# Designing a minibinder for 5-carboxymethyl-2-hydroxymuconate Delta-isomerase

The target is a 5-carboxymethyl-2-hydroxymuconate Delta-isomerase from Rickettsiales, and the starting design is a 67-residue minibinder.

Target sequence: MPHAVIEYTTNVNYPTEFAKITQIVHNVMIQSKLFSVKDIKTRSHKIDDFLLGEKGRQGSFVHVTIYLLEGRTILQKQTLSETLLEALQAPLINVDQLTINIQEIVKDTYRKHVRS

Starting design: NNDYDENDDSPAGRRRRRRREAALARRRLRLIMRIMRYLQAALGPGGKASPEEIESFTGMLLFLLAQ

The predicted pose of the binder on its target:
Amino acid sequence: MPHAVIEYTTNVNYPTEFAKITQIVHNVMIQSKLFSVKDIKTRSHKIDDFLLGEKGRQGSFVHVTIYLLEGRTILQKQTLSETLLEALQAPLINVDQLTINIQEIVKDTYRKHVRS
Amino acid sequence: NNDYDENDDSPAGRRRRRRREAALARRRLRLIMRIMRYLQAALGPGGKASPEEIESFTGMLLFLLAQ
């Protein structure tokens, strides 16, 4: 753990290549000092089939889910989500809604193997 | 965001752009100042933050300042 997962709608002219958005999220995860850097997994998914409220397919959104193990304080998680929001505001200026969710993962059911 | 057009060069468009930019700057500054207050309290008398919390808040502060 952790995993940072970005979902983005295809109806936006993003001001930068989206790989750069993925890199910004990854850099925030590193600079937060909440994780071992080698365990941070960051990815983005292009979403072709979406609706946003009454705007339907004319609406746009980016949603970031951070999956992390339990044990961080609420203040650490709140500050991480707010830092992500601030880091993404300018590069995602053309997006209708940007949302960040912090999702805790139960330690006892999580498994990891690292190839040596 | 639907109302925002970075290419709107009319006087009204420029005013909307300036207001949006100012609001975003104020929100960013509020977050920076809140983190600084947390660190100030944590490092002062009776501070209860763990070294790990101090490190993480410092890391995020430095990230925000480097933007």

The binder lays two helices against the target helix that runs through Leu75 to Ala90. On binder helix 1, Arg27 and Arg34 form salt bridges with target Glu86 and Glu82, while Leu24, Leu31, Ile35 and Tyr38 rest along the same target helix. Binder helix 2 contributes Phe57, Met60, Phe63 and Leu64, with Met60 and Phe63 also reaching a second target helix around Val28 to Ser32. Binder Tyr4 and Arg20 meet Ile93 in a target loop.

All structures and outcomes here are computed, and none has been tested experimentally. Each round applies substitutions to the running best, which changes only when a variant surpasses it.

## Round 1

Met60Thr/Leu64Ile makes the modelled interface deteriorate sharply, leaving no reliable pose. In the starting design, binder Met60 reaches target Ser32, Thr79, Leu80 and Thr83, and binder Leu64 covers Thr83 and Glu86. Both replacements are beta-branched and threonine is much shorter than methionine, so helix 2 may lose both stability and reach.

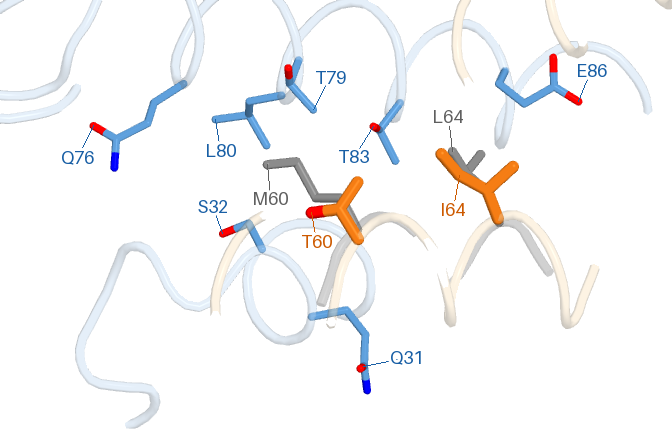
Met60Thr/Leu64Ile near target Ser32, Thr79, Thr83 and Glu86, with old side chains gray, new ones orange and target residues blue. Each close-up shows one of several predicted models, with close polar atoms joined by dashes; the text follows the consensus of the predictions, so the two can differ.

## Round 2

With Glu53Gln/Met60Phe, predicted affinity falls. Binder Phe60 keeps methionine's partners, but Gln53 only grazes target Thr73 and Gln76, against which the glutamate lay closely. Binder Arg27 also leaves target Leu85. A rigid ring may fit less well, or the looser contact at 53 may be responsible.

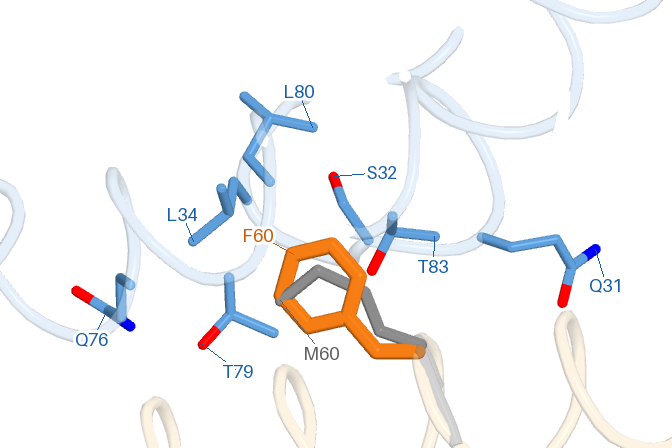
Met60Phe among target Ser32, Thr79, Leu80 and Thr83.

## Round 3

Glu53Asn/Gly59Gln is predicted to be strongly deleterious, and the binder has no dependable placement. On helix 2, asparagine may be too short to reach target Thr73 and Gln76. Binder Gly59 only brushes target Gln31 and Lys33, but a full side chain there could crowd them.

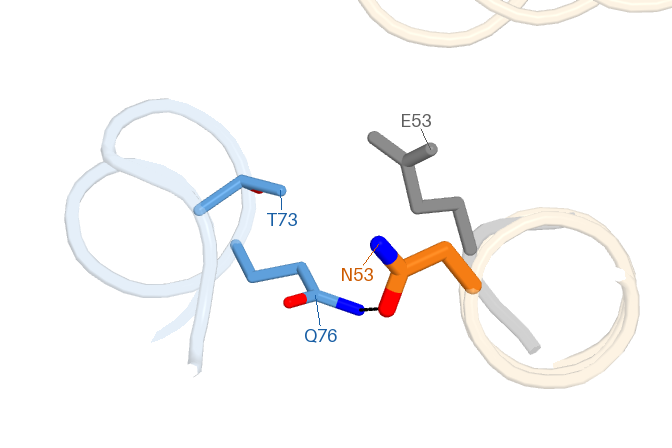
Glu53Asn beside target Thr73 and Gln76.

## Round 4

Leu31His/Glu53Tyr gives a much poorer predicted binder. With the pose uncertain, only the old contacts guide us: binder Leu31 lies against target Glu82, and binder Glu53 against Thr73 and Gln76. Each flexible side chain gives way to a flat ring that may not fit.

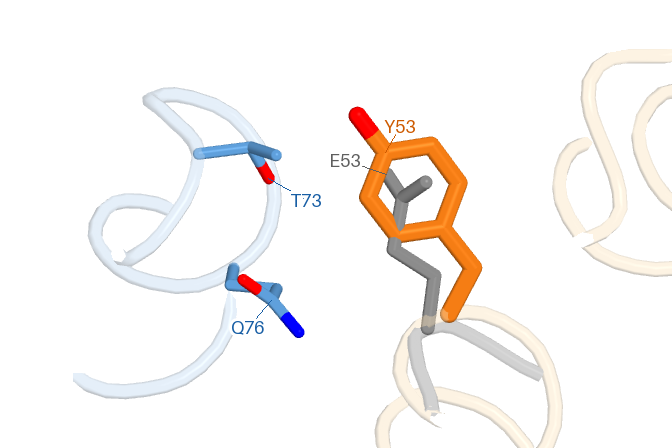
Glu53Tyr, overlaid on the earlier pose, near target Thr73 and Gln76.

## Round 5

Arg28Leu/Gln67Pro is predicted to impair binding severely, and no convincing complex emerges. Binder Arg28 only skims target Glu86, and the terminal Gln67 has no lasting partner, so direct contacts explain little. Losing a positive charge near Glu86 is one possibility.

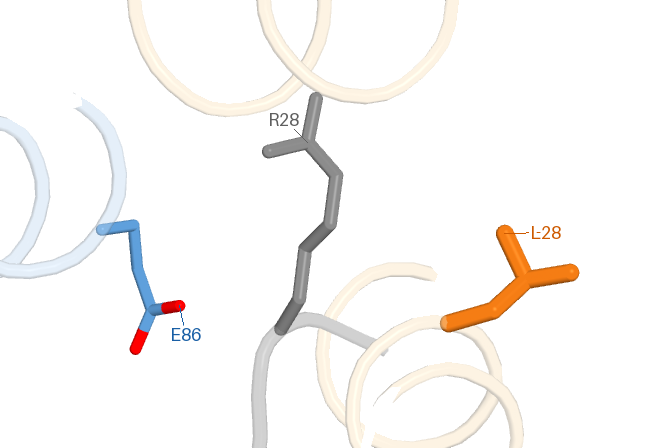
Arg28Leu, overlaid on the earlier pose, near target Glu86.

## Round 6

Predicted affinity falls steeply with Leu31Ser/Glu52Gln, and the pose is again unresolved. Binder Glu52 has only a glancing contact with target Gln76. The likelier cause is at binder position 31, where a small polar serine cannot replace leucine's nonpolar surface against target Glu82.

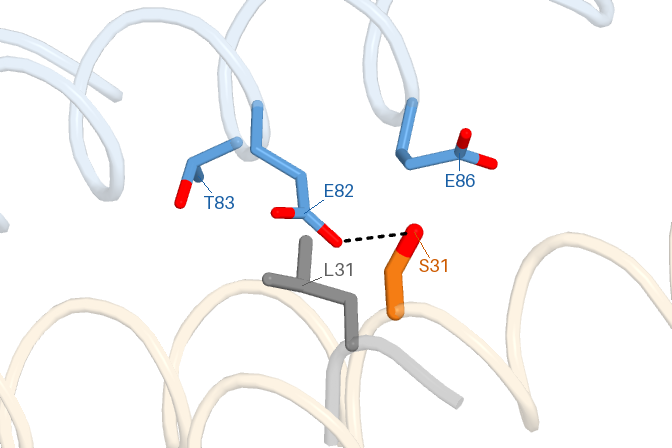
Leu31Ser near target Glu82, Thr83 and Glu86.

## Round 7

Under Leu31Pro/Arg34Leu/Glu53Tyr, the modelled interface deteriorates drastically and no trustworthy pose remains. Proline can kink helix 1, leucine at 34 cannot form the salt bridge to target Glu82, and tyrosine displaces the glutamate beside target Thr73 and Gln76. Any of these could suffice.

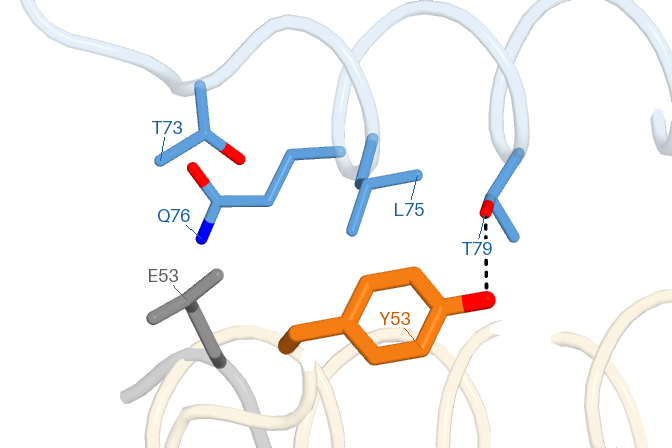
Glu53Tyr near target Thr73, Leu75 and Gln76.

## Round 8

Leu24Arg/Arg27Ser/Ala66Ser is predicted to be deleterious. Binder Arg24 still meets target Gln89, and position 66 stays clear of the target. Binder Ser27 gives up arginine's salt bridge to Glu86, hydrogen bond to Gln89 and contact with Leu85, keeping just a faint touch on Glu86. Nothing evident compensates in this combination.

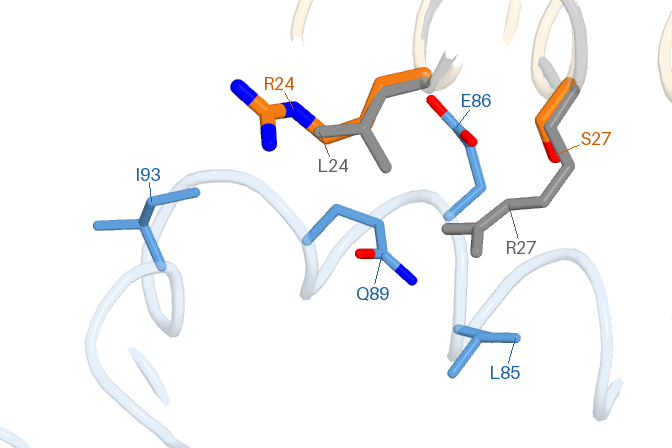
Arg27Ser and Leu24Arg near target Leu85, Glu86 and Gln89.

## Round 9

Glu53Lys/Phe63Trp is a far poorer predicted binder, with no settled position on the target. Binder Phe63 sits among target Val28, Gln31, Thr83 and Ala87, where tryptophan may be too large. Lysine simultaneously reverses the charge beside target Thr73 and Gln76, so the two effects cannot be separated.

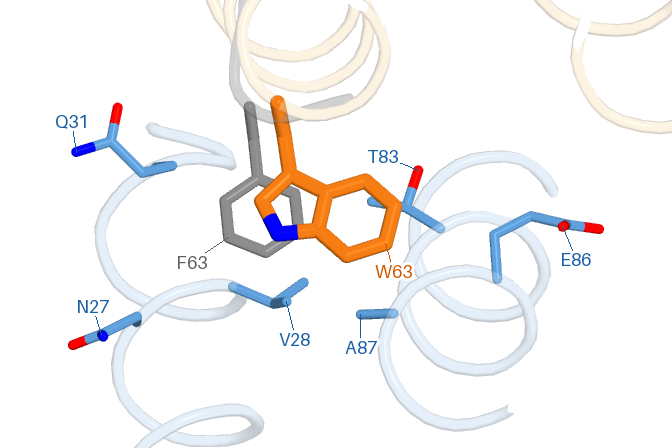
Phe63Trp, overlaid on the earlier pose, among target Val28, Gln31, Thr83 and Ala87.

## Round 10

With Asp3Tyr/Arg20Tyr, the modelled interface improves, and both substitutions enter the running best. Binder Tyr20 lies against target Ile93, as arginine did, and an aromatic ring plausibly suits that nonpolar side chain better. Tyr3, in the binder's N-terminal loop, has no consistent partner in this model, although it may share the credit.

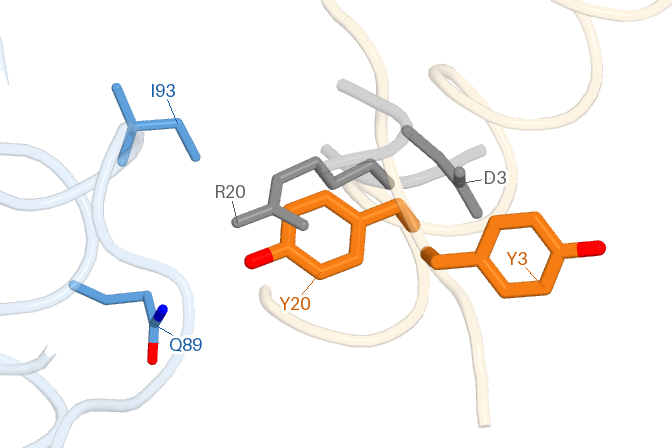
Arg20Tyr and Asp3Tyr, with target Gln89 and Ile93.

## Round 11

Glu6Gln/Tyr38Glu/Ser56Thr is predicted to impair binding. Binder Glu38 largely loses tyrosine's contact with target Leu75 and brings a negative charge toward an acidic helix. Binder Thr56 keeps the hydrogen bond to target Gln76 and adds one to the Ser32 backbone, while Gln6 remains peripheral. Elsewhere, binder Arg27 loses its salt bridge to Glu86. The losses apparently outweigh the gains.

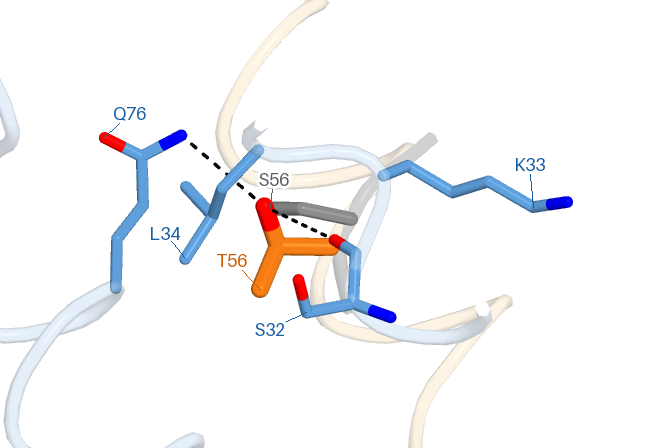
Ser56Thr near target Ser32, Lys33, Leu34 and Gln76.

## Round 12

Leu24Phe/Leu64Arg lowers predicted affinity greatly and leaves the binding mode undefined. Binder Leu24 rests against target Gln89, and Leu64 against Thr83 and Glu86. Arginine might seem a natural partner for Glu86, but position 64 may need a compact nonpolar group. The added bulk at 24 could also be responsible.

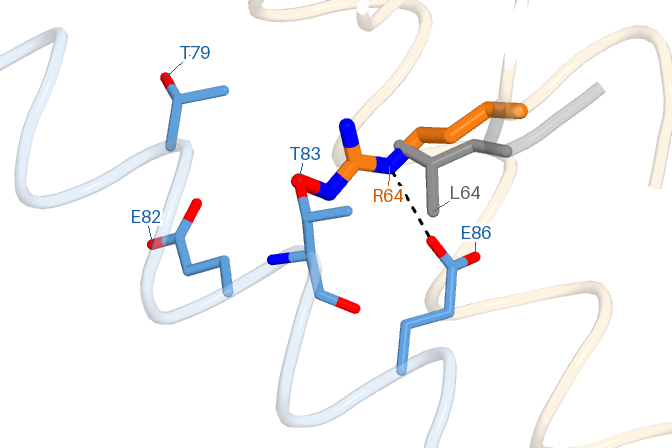
Leu64Arg near target Glu82, Thr83 and Glu86.

## Round 13

Leu24Ile/Arg28Glu/Glu52Asp is predicted to be highly deleterious. All three binder positions keep their target neighbours: Gln89, Glu86 and Gln76, respectively. However, binder Glu28 now sets a negative charge against Glu86, and binder Leu64 loses contact with that residue. Repulsion is a reasonable inference, consistent with round 5 in suggesting that Arg28 is useful.

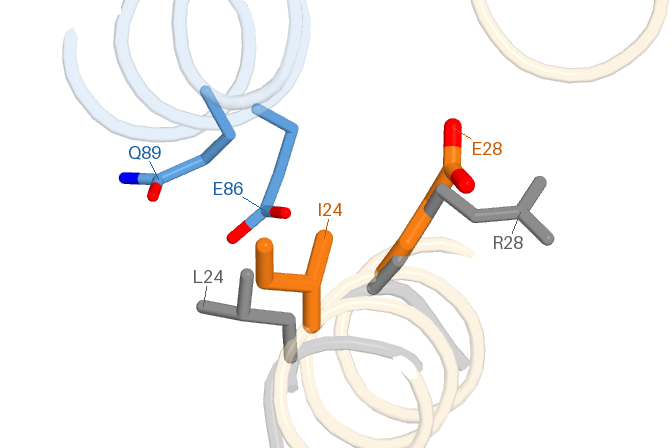
Leu24Ile and Arg28Glu beside target Gln89 and Glu86.

## Round 14

The modelled interface deteriorates with Glu6Pro/Tyr20Arg/Phe63Tyr. Binder Tyr63 retains target Val28, Gln31 and Ala87 but loses Thr83, perhaps because its hydroxyl shifts the ring. Restoring binder Arg20 removes the aromatic contact with target Ile93, and Pro6, like the glutamate, only brushes target Asn94.

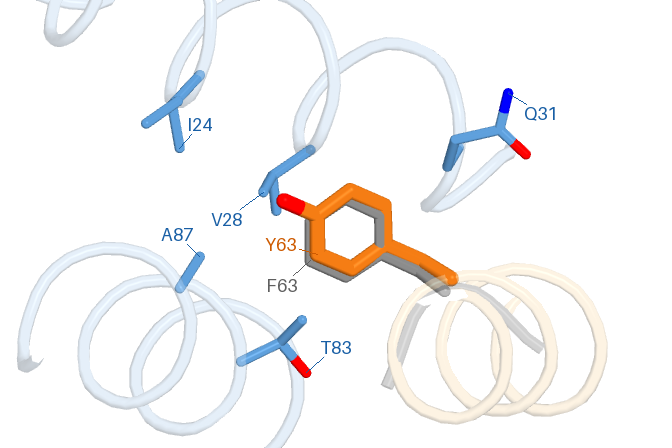
Phe63Tyr among target Val28, Gln31, Thr83 and Ala87.

## Round 15

Predicted affinity rises with Arg27Ser/Tyr38Arg, and this variant becomes the running best. Binder Arg38 keeps tyrosine's contact with target Leu75 while adding a hydrogen bond to Thr79 and a salt bridge to Glu82. Its long carbon chain and charged tip suit this mixed surface.

Binder Ser27 replaces the salt bridge to target Glu86 with a hydrogen bond, and binder Arg28 and Leu31 gain contacts with Glu86, although helix 2 loses some with Gln76. Ser27 also appeared in the poorer variant of round 8, so its value probably depends on the accompanying substitutions.

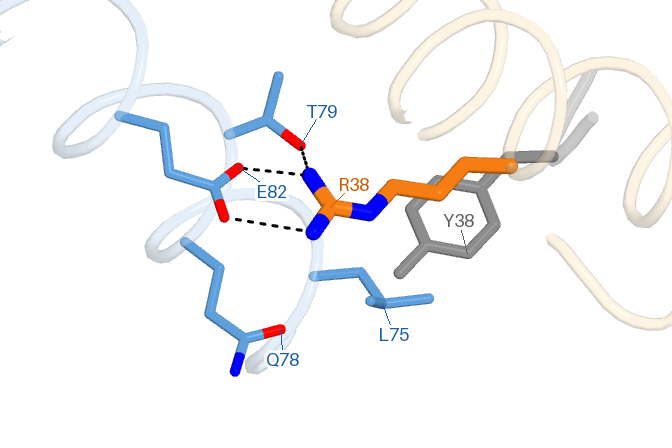
Tyr38Arg near target Leu75, Thr79 and Glu82.

## Round 16

Tyr20Arg/Arg38Tyr/Phe63Tyr yields a poorer predicted binder. Binder position 38 loses its bonds to target Thr79 and Glu82, and position 20 loses a hydrogen bond that tyrosine makes to the target Gln89 backbone in the running best. Tyr63 keeps all of phenylalanine's neighbours this time, so the two reversions offer the more direct explanation.

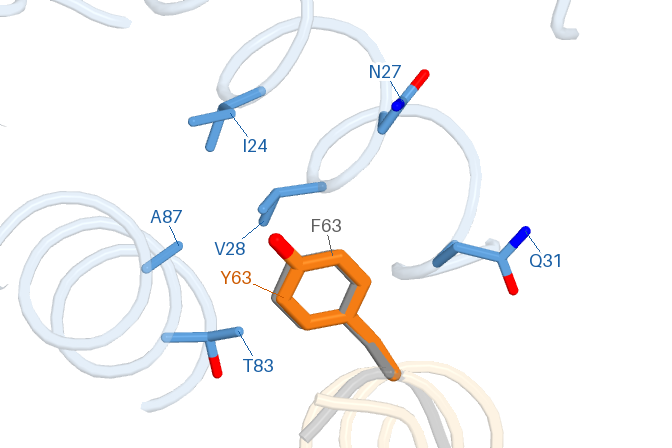
Phe63Tyr near target Val28, Gln31, Thr83 and Ala87.

## Round 17

Glu6Pro/Arg34Lys/Phe57Leu is predicted to improve binding, and all three substitutions are carried forward. Binder Lys34 preserves the salt bridge to target Glu82, Leu57 preserves contact with target Leu75 and Thr79, and Pro6 stays away from the target. These unchanged contacts do not explain the gain, though leucine may fit more comfortably or proline may stiffen the loop.

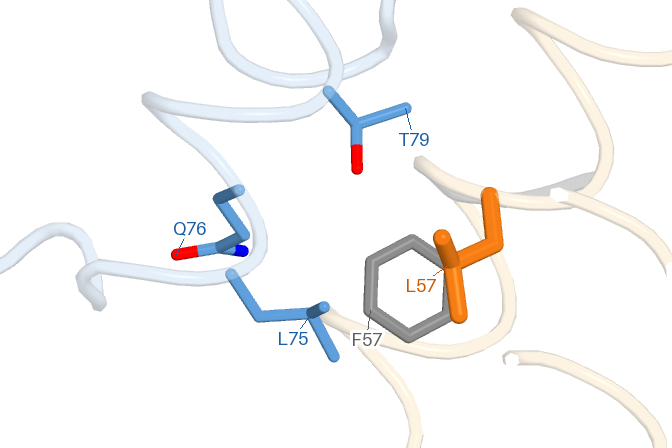
Phe57Leu beside target Leu75, Gln76 and Thr79.

## Round 18

Ser27Asp/Leu64Ala is predicted to impair binding heavily. Binder Asp27 turns a hydrogen bond with target Glu86 into a close approach of like charges. Binder Ala64 is too short to maintain contact with Thr83 and Glu86. Both changes plausibly weaken the same patch.

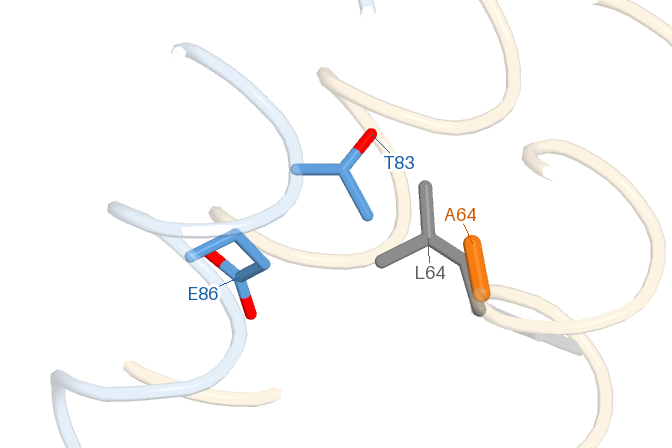
Leu64Ala near target Thr83 and Glu86.

## Round 19

Leu29Gln/Met33Asp is predicted to be neutral, so the running best stands. Neither of these binder helix 1 positions engages the target before or after, which probably explains why polar replacements are tolerated.

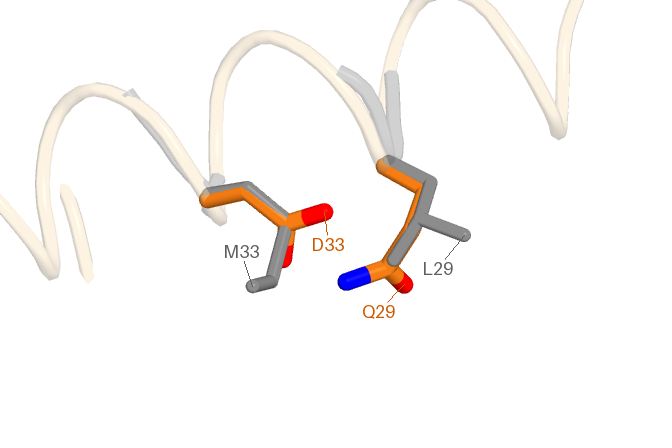
Leu29Gln/Met33Asp, with no target residue close enough to be drawn.

## The final design

The best design overall comes from round 17 and carries Asp3Tyr/Glu6Pro/Arg20Tyr/Arg27Ser/Arg34Lys/Tyr38Arg/Phe57Leu. It is a far better predicted binder than the start, with a confidently modelled interface. In this model, binder Tyr3 also contacts target Asn13 and Asn94 and hydrogen bonds to the Asn13 backbone.

Final sequence: NNYYDPNDDSPAGRRRRRRYEAALARSRLRLIMKIMRRLQAALGPGGKASPEEIESLTGMLLFLLAQ

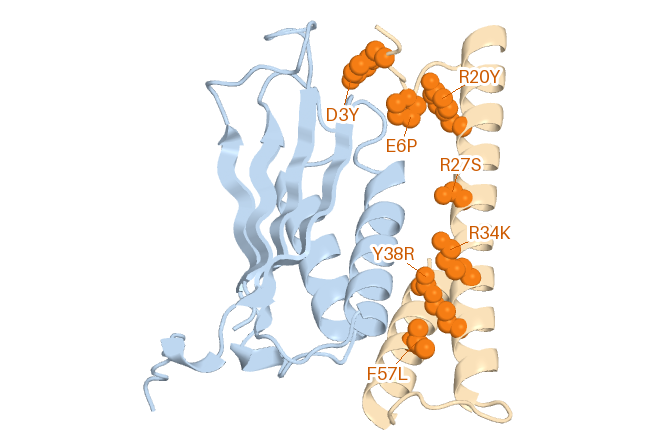
The final complex, with the target pale blue, the binder pale orange and side chains that differ from the start as orange spheres.

## What this target wants

Because substitutions came in groups, preferences at single positions remain inferences. The predictions favor nonpolar side chains of moderate size at the centre. Binder Leu57, Met60, Phe63 and Leu64 cover target Leu75, Thr79, Leu80, Thr83, Ala87 and Val28, with Leu24, Leu31 and Ile35 alongside on helix 1.

They also favor positive charges and hydrogen-bond donors facing the acidic helix: binder Lys34 and Arg38 for target Glu82, and binder Ser27 and Arg28 for Glu86. At the edges, they favor binder Tyr20 against target Ile93, Tyr3 near Asn13, and Glu53 beside Thr73 and Gln76.

The predictions argue against acidic residues at binder positions 27, 28 and 38, polar residues or proline at 31, larger rings at 63, and replacement of Glu53, Met60 or Leu64. Binder positions 29 and 33 appear free to vary.